The target is 5-formyltetrahydrofolate cyclo-ligase from Fusobacterium.

Target sequence: MDKNELRSMMKKMRDCLEENIWLEESMELCNKILGLEEYKKARKILSFMNFGSEIKIEILNKEILKAGKELYLPRIEKNGELSVIRYGENFSIGKFGIKEPIGKKYFGELDMIITPGLVFDRFGNRIGYGKGYYDRLFLNYPDTFKLAPIFNFQLLENIQVEEHDIALDMIITKNEILRIKKY

Starting nanobody, numbered sequentially along the chain: EVQLVESGGGLVQPGGSLRLSCAASGFTFSIFPMYWVRQAPGKGLEWVATIKYDGIEKYYVDSVKGRFTISRDNAKKSLYLQMNSLRAEDTAVYYCARAGDVPGGLIYSPDEFEYRGQGTLVTVSS

Every statement about binding rests on a prediction, with structures and outcomes alike computed rather than measured.

Round 1 makes the edit I31Y in CDR1, where the isoleucine rests against target E19, W22 and S53. Predicted affinity decreases sharply, and the starting design is kept. The model can no longer place the binder with confidence, which suggests that an aromatic ring is too bulky for this site.

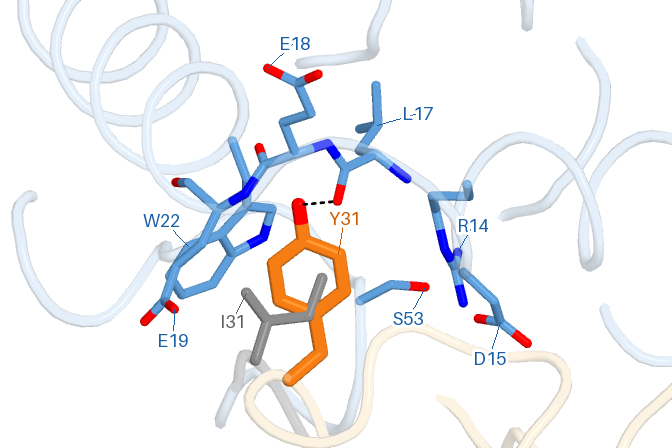
I31Y is shown with target E19, W22 and S53, with the old side chain gray, the new one orange and target residues blue. Each close-up shows one of several predicted models, with close polar atoms joined by dashes; some don't hold up in repeat predictions, and the text doesn't count them.

Round 2 tests L106S in CDR3, replacing a leucine that contacts target P74 and I76. Predicted affinity is essentially unchanged, and leucine stays. The serine only grazes target I98 and K99, and binder P110 loses contact with target F96, so the displaced contacts appear to contribute little in this design.

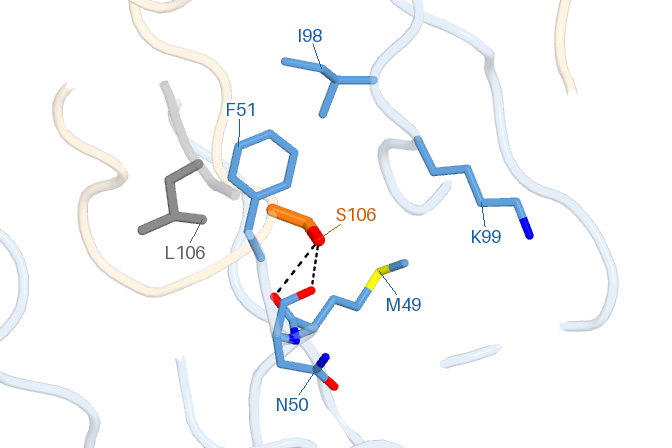
L106S is shown near target F51, I98 and K99, with the old binder overlaid on the new pose.

In round 3, G104R adds a long, positive side chain to a CDR3 residue whose backbone hydrogen-bonds to target E54. The variant performs about as well as the start in silico and is not retained. The arginine forms a salt bridge with target E54, lies against F48, P74 and P116, and makes a backbone hydrogen bond with I76. Binder P103 meanwhile loses target Y129. That loss and the cost of confining a flexible, charged side chain may offset the gains.

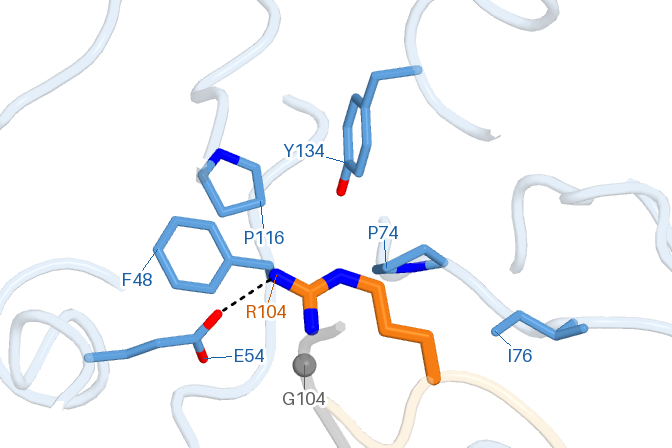
G104R is shown among target F48, E54, P74, I76 and P116, with the old binder overlaid on the new pose.

Round 4 introduces V102Y in CDR3, where the valine sits against target F51. Predicted affinity holds level, and valine is kept. The tyrosine makes only glancing contact with target E54 and Y129. Why leaving F51 carries no evident cost is unclear from the contacts.

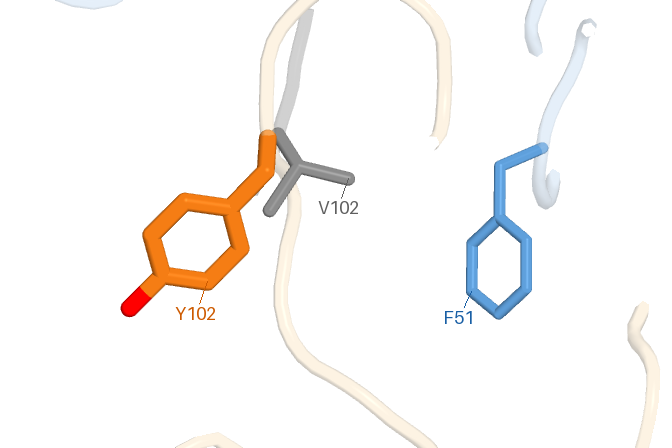
V102Y is shown beside target F51.

Round 5 applies I107F to a CDR3 residue with no consistent target contact. By the model, the variant is about as likely to bind as the start, and it is set aside. The ring reaches target I98 while binder P110 loses target F96, plausibly an even trade of nonpolar contacts.

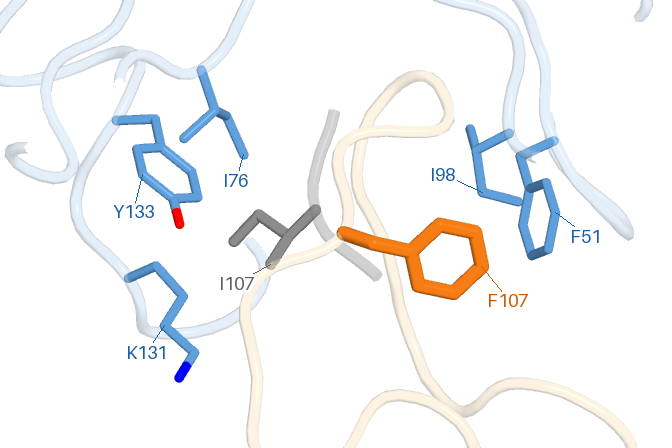
I107F is shown with target F51, I76 and I98.

Round 6 makes I31L, changing the shape of the CDR1 side chain that meets target E19, W22 and S53. Predicted affinity increases, and this variant becomes the best design so far. Leucine touches the same residues, while binder F32 loses target S53 and binder Y53 loses target W22 and K56. The contacts alone do not explain the gain, but leucine branches farther from the backbone and may fit more comfortably beside target W22.

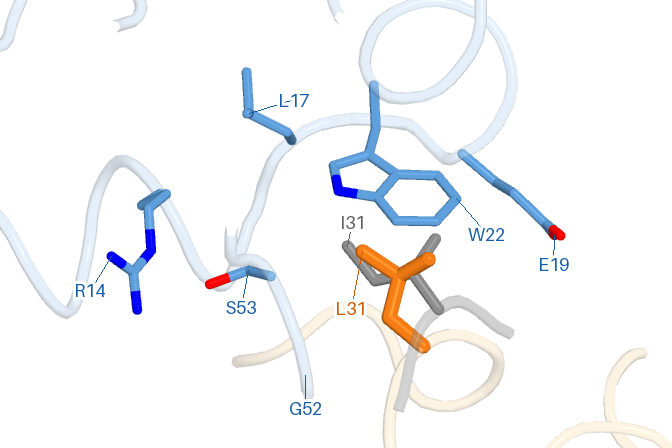
I31L is shown with target E19, W22 and S53.

Round 7 adds T28I to the L31 design. This CDR1 threonine hydrogen-bonds to the backbone of target D15, C16 and L17. The variant is far less likely to bind, by the model, and is dropped. No reliable complex is predicted. Isoleucine has no hydroxyl, so the edit probably removes a polar anchor that holds CDR1 against the end of a target helix.

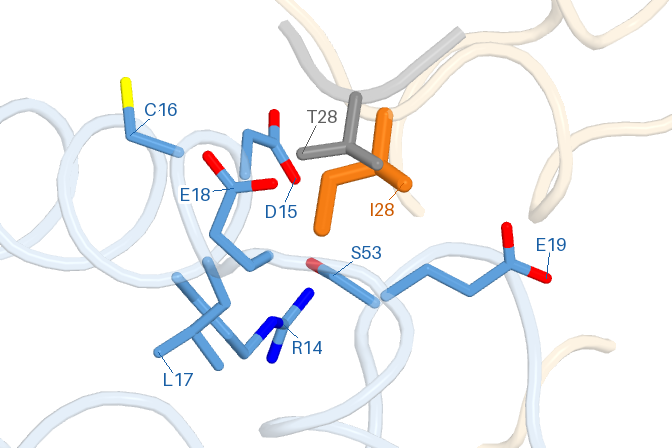
T28I is shown beside target D15, C16 and L17.

Round 8 tests P110D in CDR3, where the proline leans on target F96. The edit is expected to enhance affinity and is carried forward, giving I31L+P110D. The aspartate has no stable target partner, but the surrounding interface shifts. Binder Y35 gains target F96, binder V102 gains target I98, and binder G104 forms a backbone hydrogen bond with target M49. Binder W47, A99 and P103 lose target K95, F51 and Y133, respectively. The benefit may be indirect, with the loop settling differently once proline no longer constrains its backbone.

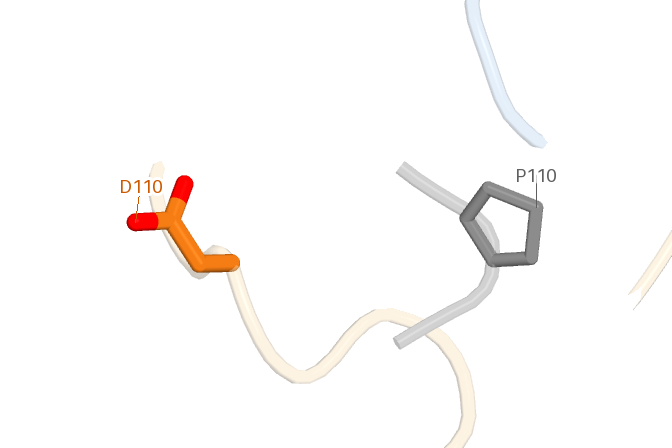
P110D is shown with the old binder overlaid on the new pose and no target residue near enough to draw.

In round 9, E112D shortens a CDR3 glutamate that contacts target K95 and F96 and forms a salt bridge with the lysine. Predicted affinity scarcely moves, and glutamate stays. The aspartate makes no lasting target contact, which suggests that these interactions add little, as is common for salt bridges exposed to water.

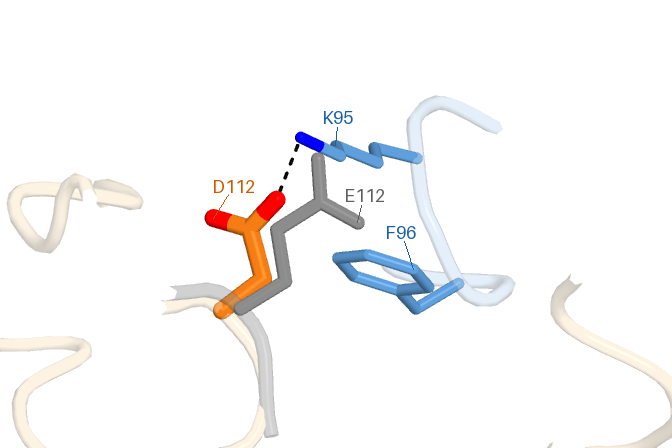
E112D is shown with target K95 and F96.

Round 10 makes V102M at the valine that now touches both target F51 and I98. The variant roughly matches the best design so far in silico and is not adopted. Methionine keeps both contacts, so a longer nonpolar side chain seems to be accommodated without advantage.

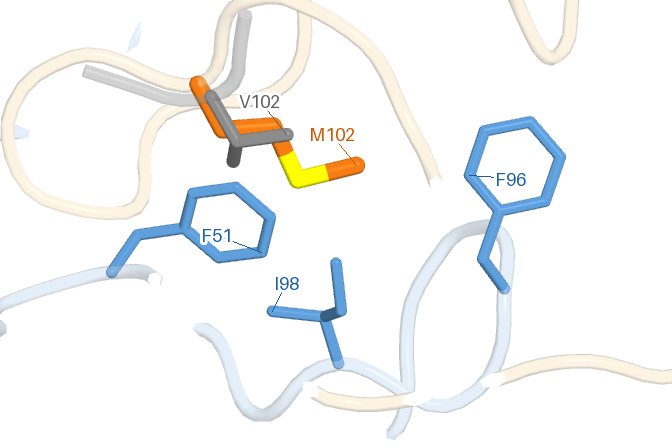
V102M is shown with target F51, F96 and I98.

Round 11 introduces F32E in CDR1, where the ring lies against target D15 and G52. Predicted affinity is lower, and phenylalanine is retained. The glutamate puts a negative charge near target D15, so repulsion and lost packing are the likely causes. Binder F27 and A99 pick up target D15 and F51, respectively, but the contacts gained in round 8 disappear.

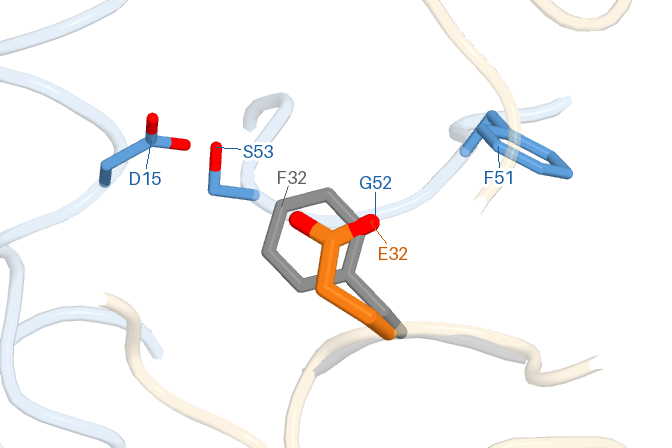
F32E is shown with target D15, F51, G52 and S53.

Round 12 tests D101N in CDR3, neutralizing an aspartate that contacts target K11 and Y129 and forms a salt bridge with K11. No clear change in affinity is expected, and aspartate stays. Asparagine touches both residues without the salt bridge, while several other CDR3 contacts rearrange. Shape may matter more than charge here.

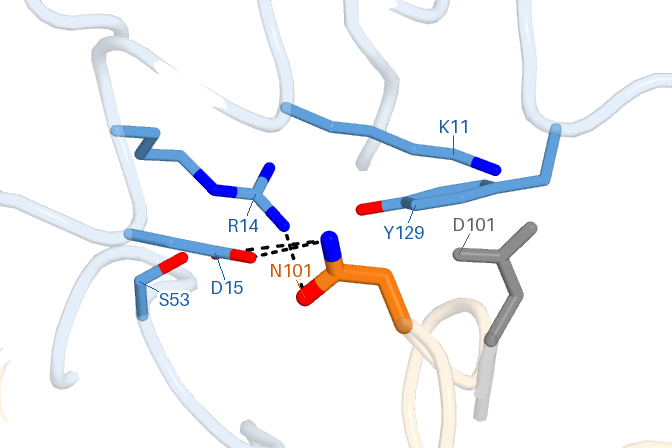
D101N is shown with target K11, D15 and Y129.

In round 13, Y108D replaces a CDR3 tyrosine that rests against target I76, Y129, K131 and Y133. The variant outperforms the best design so far in silico and takes its place. The aspartate forms a salt bridge with target K131 and a hydrogen bond with Y133, suggesting that an acid complements this lysine and hydroxyl better than a ring does. Elsewhere, binder W47 and T50 gain target K95, binder A99 gains target F96, and binder E57 loses its salt bridge with target K99.

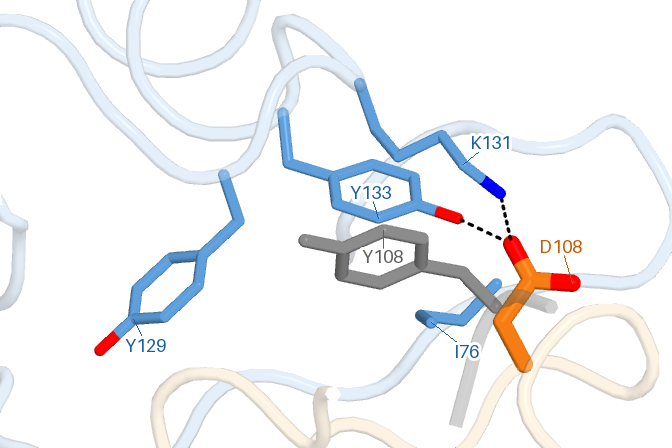
Y108D is shown with target I76, Y129, K131 and Y133.

Round 14 applies L31G to I31L+Y108D+P110D, removing the side chain that meets target E19, W22 and S53. The edit is expected to reduce affinity greatly, and leucine is kept. The model finds no dependable binding arrangement. Glycine probably leaves the site unfilled and loosens CDR1. Together with the earlier edits here, this points to a need for a medium-sized aliphatic side chain.

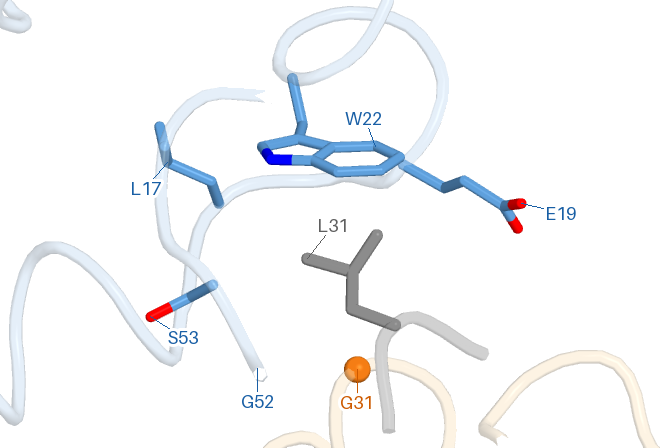
L31G is shown with target E19, W22 and S53.

Round 15 makes L106W at a leucine that now contacts target P74, R75, I76 and L82. Predicted affinity decreases, and the edit is discarded. Tryptophan lies against target E100 instead, probably because it is too large for the leucine's site. Contacts around target K95 to G97 also rearrange, and binder Y35 loses its hydrogen bond to target F96. Since serine is tolerated in the starting design, excess bulk may matter more than the loss of leucine's contacts.

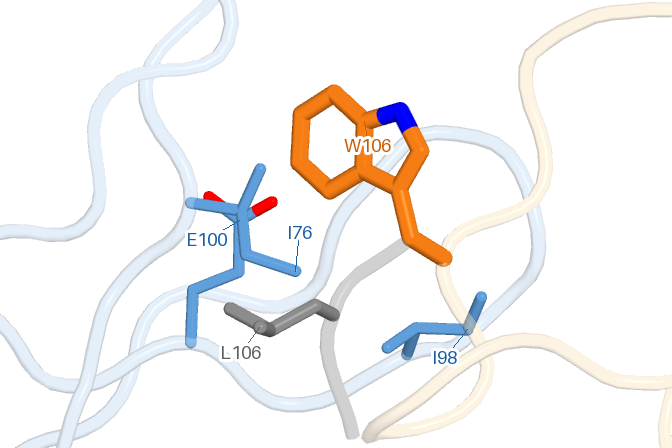
L106W is shown with target I76, I98 and E100, with the old binder overlaid on the new pose.

Round 16 tests V102S, placing a small polar residue where valine contacts target F51. The variant underperforms in silico, so valine remains. Serine only brushes target E54, and binder Y35, T50 and K52 lose interactions with target F96, K95 and G97, respectively. The tolerance of methionine and tyrosine in earlier designs suggests that this position needs some nonpolar bulk, even when it does not rest on target F51.

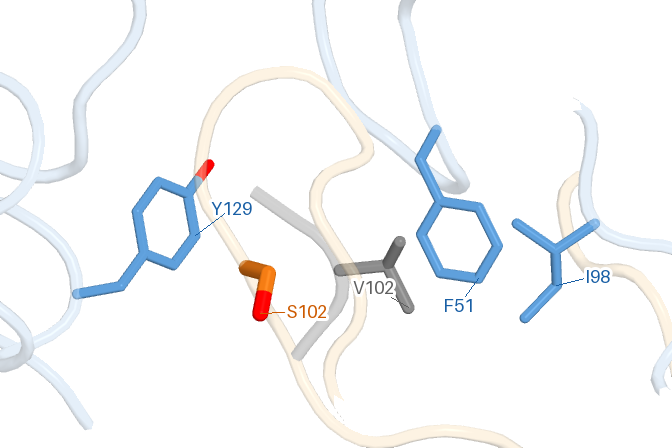
V102S is shown with target F51, I98 and Y129.

The best design overall is I31L+Y108D+P110D, whose predicted affinity is far higher than that of the start. Its interface is modelled with confidence, and in it both binder D108 and D110 form salt bridges with target K131.

Final sequence: EVQLVESGGGLVQPGGSLRLSCAASGFTFSLFPMYWVRQAPGKGLEWVATIKYDGIEKYYVDSVKGRFTISRDNAKKSLYLQMNSLRAEDTAVYYCARAGDVPGGLIDSDDEFEYRGQGTLVTVSS

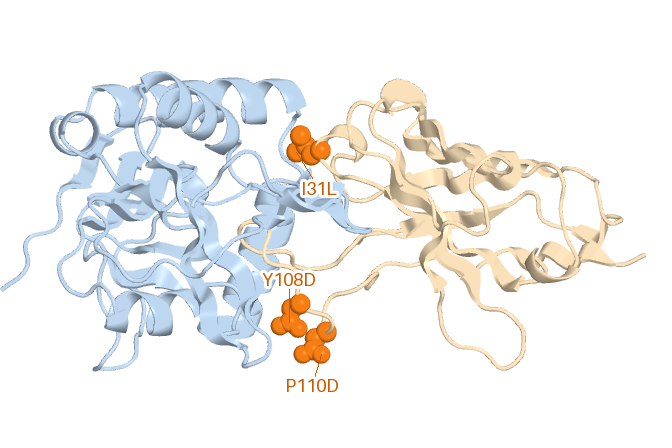
The final complex is shown with the target pale blue, the binder pale orange and the side chains that differ from the start as orange spheres.

For this target, the predictions favor a closely fitted CDR1. That means threonine at binder position 28 to hydrogen-bond with the target backbone from D15 to L17, leucine at 31 against target E19, W22 and S53, and phenylalanine at 32 over target D15 and G52. In CDR3 they favor some nonpolar bulk at 102 near target F51, and aspartates at 108 and 110 near target K131, with leucine a suitable choice at 106. Binder Y35, W47 and F113 also cover target K95 and F96 in the model, although no edit tests them.

The predictions disfavor tyrosine or glycine at binder position 31 and isoleucine at 28 most strongly, followed by an acid at 32, serine at 102 and tryptophan at 106. They are largely indifferent to the salt bridges from binder positions 101 and 112, and to the extra contacts that larger side chains make at 104 and 107.